Mutating a nanobody against a cyanobacterial DUF433 domain-containing protein

The starting design was a 125-residue nanobody (VHH) modelled against a largely helical DUF433 domain-containing protein from Cyanophyceae. All structures and changes in binding described here were computed, not measured. Residues are numbered sequentially along each chain, not by an antibody scheme.

Target: MQIQDYFNFLAPDDIRIKGSRIGIESVLYEYIYRAKTPEEIAEQFETITLEDVYATILYYIFNPLGFNQR

Starting design: QVQLQESGGGTVQPGGSLKLSCSAAPESSLSDYAMGWFRQAPGQEREFVAGIIAFIPLTYYADSVKGRFTISRDNAMNAVYLQMNSVKAEDTAVYYCAAASGIGKEGVRNNIEYWGQGTQVTVSS

Computed backbone of the complex, before any changes:
Amino acid sequence: MQIQDYFNFLAPDDIRIKGSRIGIESVLYEYIYRAKTPEEIAEQFETITLEDVYATILYYIFNPLGFNQR
Amino acid sequence: QVQLQESGGGTVQPGGSLKLSCSAAPESSLSDYAMGWFRQAPGQEREFVAGIIAFIPLTYYADSVKGRFTISRDNAMNAVYLQMNSVKAEDTAVYYCAAASGIGKEGVRNNIEYWGQGTQVTVSS
């Protein structure tokens, strides 16, 4: 499964996880600034899976245009 | 410090196949890193080709290589691979292996920590 299959691309700065309406910025805030593990993040957001969290991280790592915005 | 070493580059005909490898010394385990391949053709910016995350078999491909290239990793061999099939002239570039911060490390922007030295791939008839 490809990682773009995990997301709804509503706008360049509004990317949501399918099935949950949670924006990827919420997941990335926990990962980057709160230093949470993917498992902790998946537990915090009841509507997303561990796989959704990993897909979000992979997208972030290799898509600098999507994540150079503050 | 992780030192990434690419190998497997060379000349290949259009429509052919080539497999690139990227490894590190055993003391520099890659198993916790997201790993990727980038490429740079003369006069162009370095561009993303493929990525693979640690711990689960999740992959990400640039549209230009999707369906033709496959990234994989072998933690026992401490290596990452790029299988290049159905190659085209536009695949000619220097290919770089990249290691990004692993899960459980302090998250930062610009997560690519290490780059390989590059291996040349030339597609010519």
């Amino acid at each position: 499964m490809q990682i773009q299959d995990y997301f709804n691309f509503l706008a360049p700065d509004d990317i949501r996880i399918k099935g949950s309406r949670i924006g990827i910025e919420s997941v990335l805030y926990e990962y980057i600034y709160r230093a949470k593990t993917p498992e902790e993040i998946a537990e915090q957001f009841e509507t997303i899976t561990l796989e959704d969290v990993y897909a979000t991280i992979l997208y972030y790592i290799f898509n600098p245009l999507g994540f150079n915005q503050r | 410090q992780v030192q990434l070493q690419e190998s497997g580059g060379g000349t290949v005909q259009p429509g052919g196949s080539l497999k690139l490898s990227c490894s590190a010394a055993p003391e520099s385990s890659l198993s916790d890193y997201a790993m990727g391949w980038f490429r740079q053709a003369p006069g162009q910016e370095r561009e993303f080709v493929a990525g693979i995350i640690a711990f689960i078999p999740l992959t990400y491909y640039a549209d230009s290589v999707k369906g033709r290239f496959t990234i994989s990793r072998d933690n026992a061999m401490n290596a990452v691979y790029l299988q290049m099939n159905s190659v085209k002239a536009e695949d000619t570039a220097v290919y770089y292996c990249a290691a990004a911060s692993g899960i459980g490390k302090e998250g930062v922007r610009n997560n690519i920590e290490y780059w390989g030295q590059g291996t040349q791939v030339t597609v010519s008839s």

The nanobody lay across a helix running from target L50 to F62. In CDR2, binder I53, F55, I56 and L58 gathered around target Y54, while binder Y60 rested on target I3, L58, Y59 and F62. Binder A34, F38, F48 and I112 also met target F62. CDR3 reached target Y31 and I61 and made backbone hydrogen bonds to target Y60. Every mutation below was in the binder and was made on the parent, meaning the best design up to that point.

1. G36D/Y60D replaced a CDR1 glycine that grazed target F62 and the CDR2 tyrosine that rested on target I3, L58, Y59 and F62. The predicted affinity declined from that of the parent. No reliable pose emerged. Both aspartates would have brought charge to a nonpolar surface, where shedding water is costly, though either one could have been responsible.

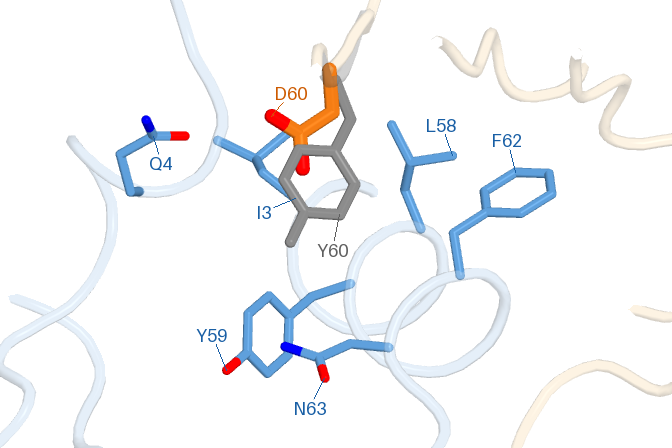
Y60D, laid onto the parent's pose near target I3, L58, Y59 and F62, with the old side chain gray, the new one orange and target residues blue. The close-ups each come from a single predicted structure, whose polar contacts are dashed; only those that persist from model to model count as bonds in the text.

2. I53L/R109P changed an isoleucine lying against target Y54, I57 and L58, and an arginine whose backbone hydrogen-bonded to target Y60. Introducing the pair was predicted to leave binding about the same, and the parent was kept. Binder L53 still met target Y54 and L58. Binder P109 leaned on target Y31 and Y60, but the backbone bonds from positions 108 and 109 disappeared, as did the packing of binder K66 on target Q2. The new packing may have offset those losses.

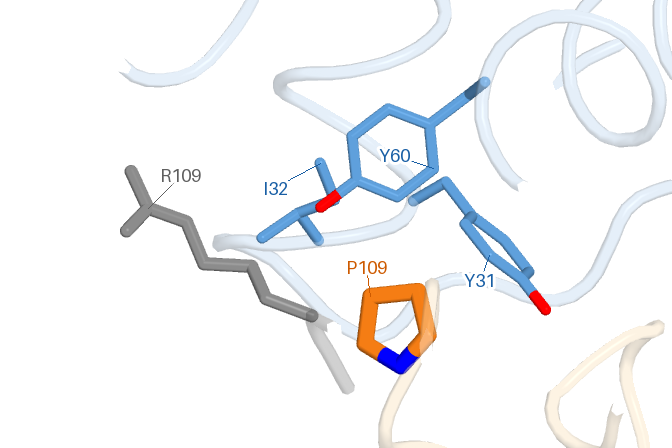
R109P near target Y31, I32 and Y60, with the old binder laid onto the new pose.

3. L58E acted alone on a CDR2 leucine nestled among target I3, Y6, Y54, A55 and L58. The variant was predicted to bind the target worse. It could not be placed with confidence. That pocket is lined with aliphatic and aromatic groups, so glutamate probably gave up the leucine's hydrophobic packing without finding a partner for its charge.

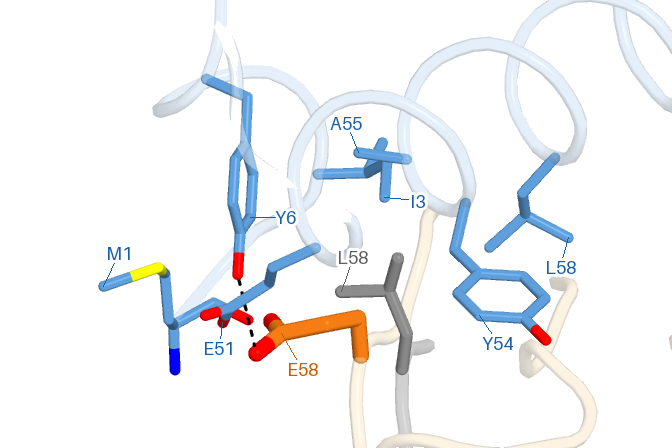
L58E among target I3, Y6, Y54, A55 and L58.

4. G51N/I53S altered a glycine in marginal contact with target L58 and F62, along with the isoleucine on target Y54, I57 and L58. Computed recognition of the target was poorer than in the parent. The model settled on no dependable pose. Serine would have removed most of a nonpolar side chain, and asparagine may have crowded the space beside the helix, but the two effects were not separated.

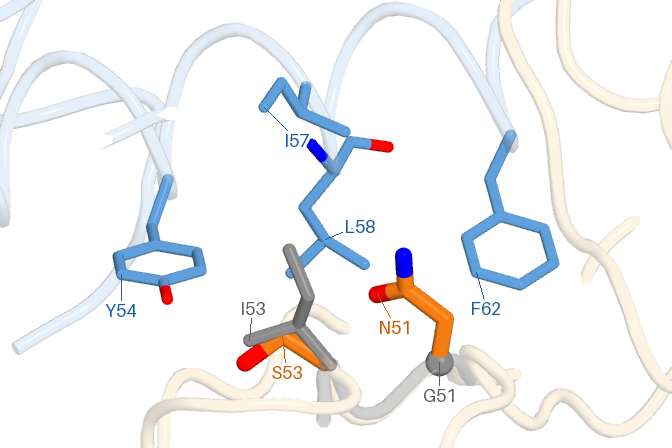
G51N/I53S, laid onto the parent's pose beside target Y54, I57, L58 and F62.

5. G102I added a side chain to a CDR3 position that had only brushed target Y31. The predicted affinity improved, and this design became the parent. Binder I102 packed against target Y54, and its backbone hydrogen-bonded to target Y31. Elsewhere, binder I56 reached target E51 and binder T59 formed a backbone bond with target M1, while binder I53 lost target I57 and binder K66 lost target Q2. Isoleucine likely helped by covering more of the tyrosine ring and stiffening a flexible loop.

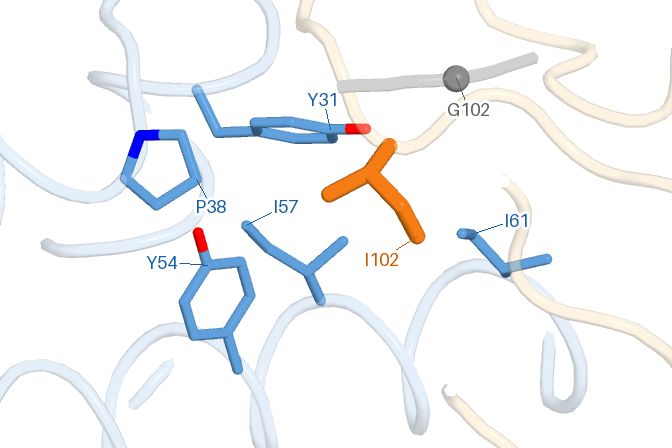
G102I near target Y31, P38, Y54 and I57.

6. Y60R/S101T replaced the tyrosine now contacting target I3, Q4, Y59 and F62, and a serine at the fringe of target Y31 and I61. Introducing these was predicted to lower binding. Binder R60 lay along target I3, L58, Y59 and N63 and hydrogen-bonded to the backbone of target Y59, but it missed target F62. Binder T101 stayed peripheral. Binder A100 moved from target I61 to F62, binder I112 gained target F62, and binder L58 lost target I3. The new hydrogen bond may not have repaid the cost of a charge in this nonpolar patch.

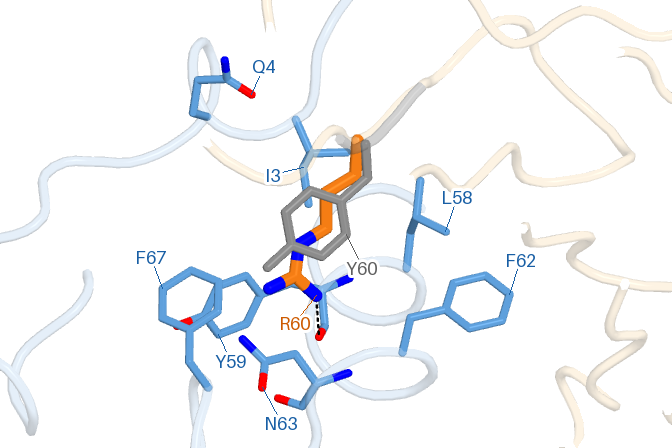
Y60R beside target I3, L58, Y59, F62 and N63.

7. G104A/R109G changed a glycine that skimmed target Y31 and A35, and the arginine that touched target N68 while bonding through its backbone to target Y60. The variant was predicted to bind better, and both mutations were carried forward. The methyl group of binder A104 sat on target Y31, binder G109 kept the backbone bond, and binder V108 gained packing on target Y60. The arginine side chain thus appeared dispensable, and the loop may have settled closer without it. Neither mutation was tested alone.

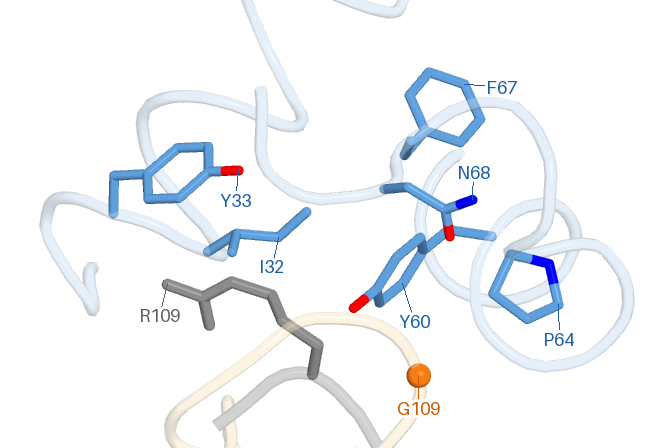
R109G near target Y60, P64, F67 and N68.

8. I53V/T59N shortened the isoleucine on target Y54 and L58 and replaced a threonine whose backbone paired with target M1 and I3. Predicted recognition of the target fell below the parent's. Binder V53 retained only target L58. Binder N59 preserved both backbone bonds, but neighbouring binder P57 lost its own to target M1. New contacts from binder L58 to target L58 and from binder A104 to target A35 evidently did not compensate. Thinner packing and looser pairing with the target's N-terminus were both plausible causes.

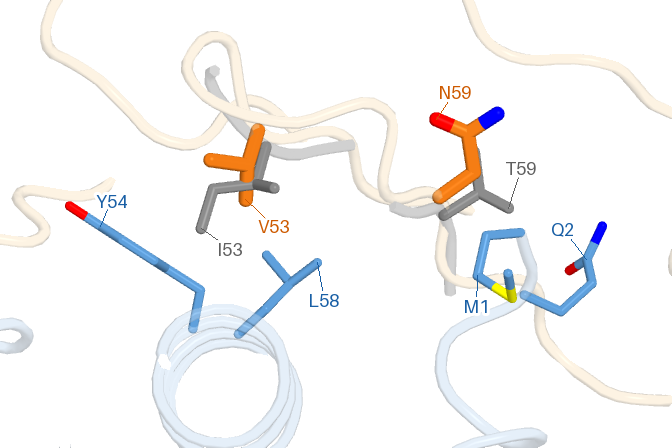
I53V/T59N near target M1, Q2, Y54 and L58.

9. I102G/A104L removed the isoleucine that engaged target Y31 and Y54 and enlarged the alanine on target Y31. The computed affinity dropped far below that of the parent. No credible pose remained. Reverting position 102 undid an earlier gain, but the starting design had docked with glycine there, so crowding by the leucine may have added to the damage.

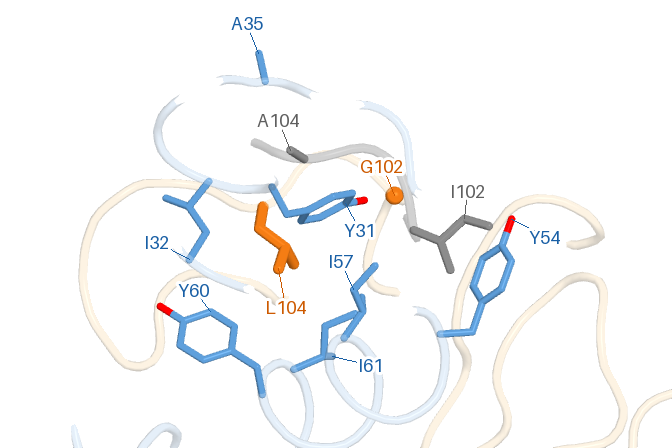
I102G/A104L near target Y31, I32, A35, Y54 and I57.

10. G36I/L58R replaced the glycine at the edge of target F62 and the leucine seated against target I3, Y6, Y54 and A55. Introducing the two was predicted to lower binding sharply. The complex had no trustworthy pose. Together with L58E, this suggested that the pocket disfavored charge of either sign, although isoleucine at position 36 could also have clashed.

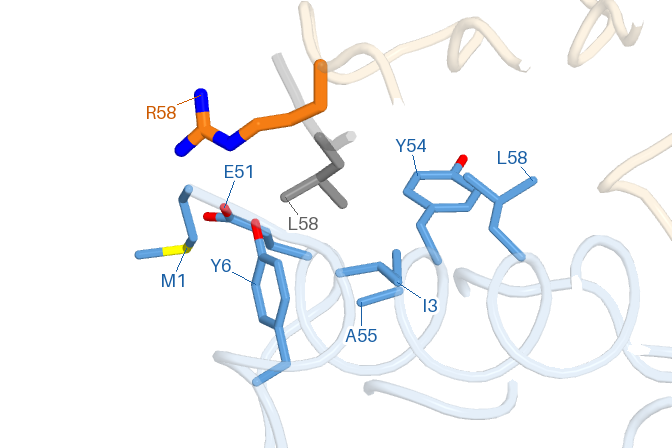
L58R among target I3, Y6, E51, Y54, A55 and L58.

11. A100W/G107Q enlarged an alanine resting on target I61 and a glycine that only glanced off target Y60. The variant was predicted to bind worse. Binder W100 covered target I61 and F62, binder Q107 found no lasting partner, and the pose shifted. Binder S101 gained a backbone hydrogen bond to target Y31 and binder I102 reached target I57. In CDR2, however, binder P57, L58 and Y60 lost target M1, Y54 and L58, respectively. Added bulk in CDR3 may have levered CDR2 out of place.

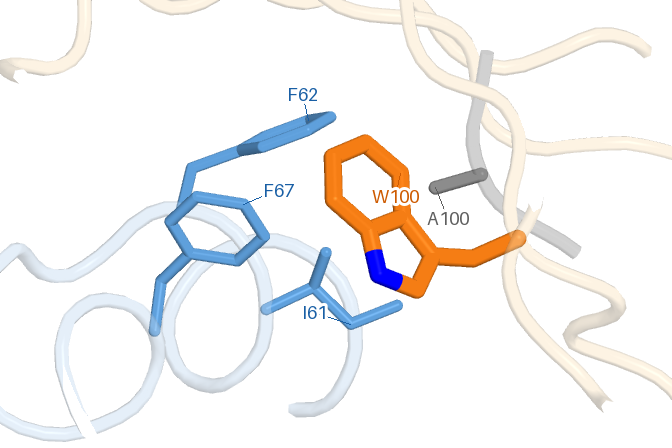
A100W beside target I61, F62 and F67.

12. I56Y/L58I changed the isoleucine on target E51 and Y54 and the leucine on target I3, Y6, Y54 and A55. Predicted recognition was greatly improved over the parent, and both mutations were adopted. Binder Y56 extended along the helix to target L50 while keeping E51 and Y54. Binder I58 held target Y6, Y54 and A55 and traded target I3 for L58. Binder Y60 and Y61 both let go of target Q4. Broader coverage of the helix and a better fit in the pocket could each have contributed.

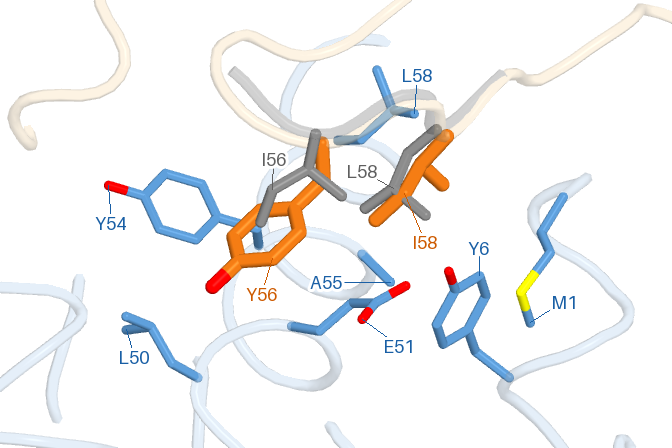
I56Y/L58I against target Y6, L50, E51, Y54, A55 and L58.

13. I53Y/N111Y replaced the isoleucine on target Y54 and L58, and an asparagine that hydrogen-bonded to target Y31 and touched target I61. The predicted affinity declined steeply. Binder Y53 added target I57, while binder Y111 lay on target Y60 and I61 without the bond to Y31. Binder Y56 gained a hydrogen bond to target E51 but lost L50, and binder F55 left target Y54. Binder I58 picked up target I3, and binder A100 slid from target I61 to F62. The two rings probably disturbed a close fit, and the lost bond to target Y31 may have mattered too.

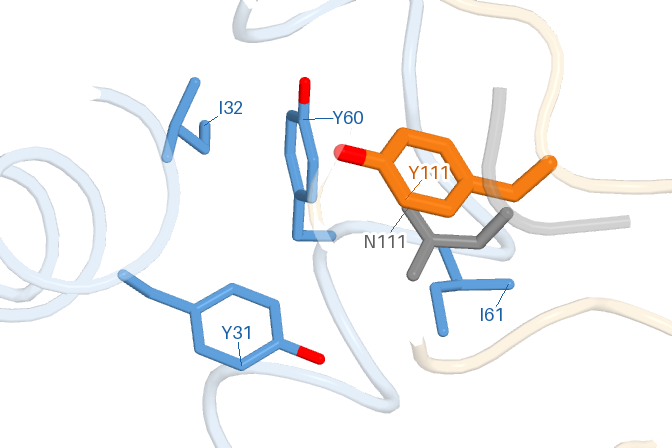
N111Y near target Y31, I32, Y60 and I61.

14. Y56Q/Y60M replaced two tyrosines, the first on target L50, E51 and Y54 and the second on target I3, L58, Y59 and F62. Introducing them was predicted to leave binding essentially intact, so the parent stood. Binder M60 reproduced the tyrosine's contacts, suggesting that an uncharged, nonpolar chain could substitute for the ring. Binder Q56 kept only target E51, which binder I58 now also touched. This hinted that L58I had supplied much of the gain in design 12, although a benefit from methionine could have masked a loss at position 56.

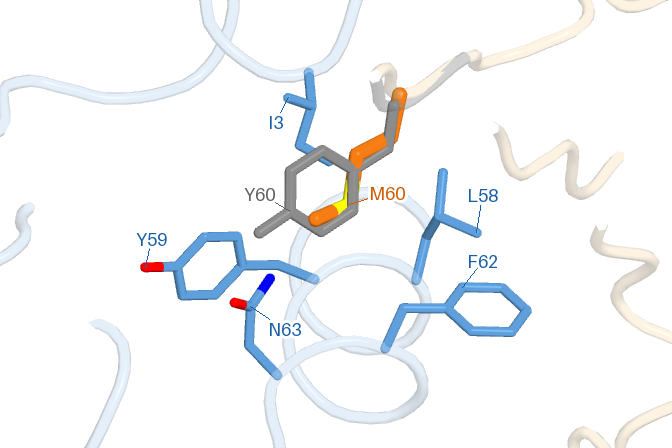
Y60M against target I3, L58, Y59 and F62.

15. I53V/G109L trimmed the isoleucine on target Y54 and L58 and added a side chain to the glycine bonded to target Y60. The variant was predicted to bind worse than the parent. Both positions kept their partners, and only the packing of binder V108 on target Y60 was lost. That contact had appeared when G109 was introduced, so leucine may have displaced the loop. Valine could also have contributed, as in design 8, but the contacts explained little.

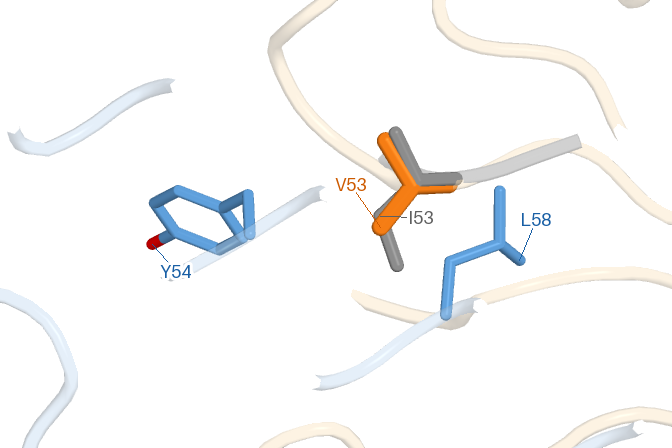
I53V beside target Y54 and L58.

16. P57H/A104W changed a proline whose backbone bonded to target M1 and the alanine on target Y31. Modelled recognition of the target was poorer than in the parent. Binder H57 kept the backbone bond. Binder W104 spread over target Y31, I32, A35 and Y60 and hydrogen-bonded to the backbone of target I32, but binder V108 and G109 both lost their hold on target Y60. The indole probably pushed aside the rest of the loop, although losing the rigid proline may also have had a cost.

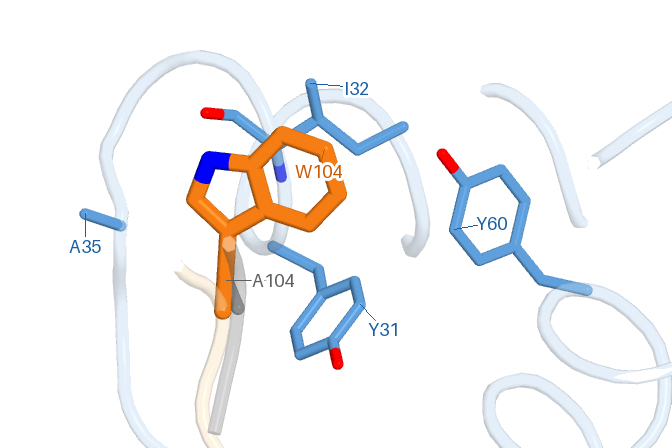
A104W against target Y31, I32, A35 and Y60.

The best design overall was design 12, carrying I56Y/L58I/G102I/G104A/R109G. It was predicted to bind far better than the starting design, and its interface was modelled with confidence.

Final design: QVQLQESGGGTVQPGGSLKLSCSAAPESSLSDYAMGWFRQAPGQEREFVAGIIAFYPITYYADSVKGRFTISRDNAMNAVYLQMNSVKAEDTAVYYCAAASIIAKEGVGNNIEYWGQGTQVTVSS

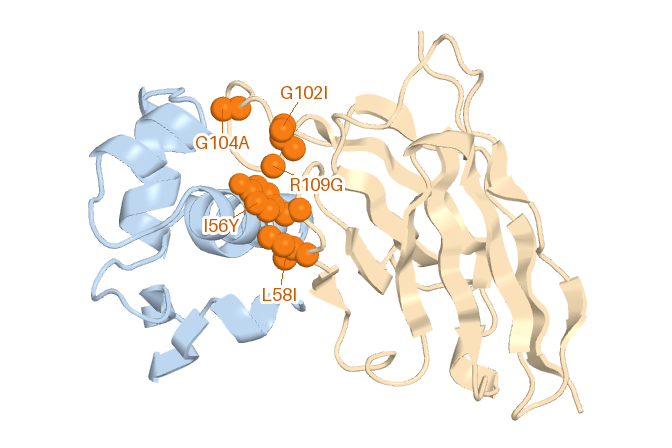
The whole final complex, with the target pale blue, the binder pale orange and the side chains that differ from the start as orange spheres.

The predictions favored a binder that covered the helix face formed by target Y54, L58, I61 and F62 with closely fitting nonpolar side chains. Binder position 58 was best served by an aliphatic residue, with isoleucine in the best design. Position 53 suited isoleucine or leucine, and position 60 suited tyrosine or methionine. Position 56 carried tyrosine, though glutamine appeared tolerable. Binder F38, F48 and I112 enclosed target F62, and the backbone of binder P57 and T59 paired with the target's N-terminus.

In CDR3, the predictions favored isoleucine at 102 against target Y54, small residues at 100, 104 and 109, and retention of the hydrogen bonds from binder N111 to target Y31 and from the binder's 109 backbone to target Y60. They disfavored charge at binder 58 or 60, and also designs with smaller or aromatic residues at 53, larger residues at G36 or G51, or bulk at 100, 104 or 111, though most of that evidence came from paired mutations. Extra contacts from a large side chain did not improve predicted binding when its neighbours lost theirs.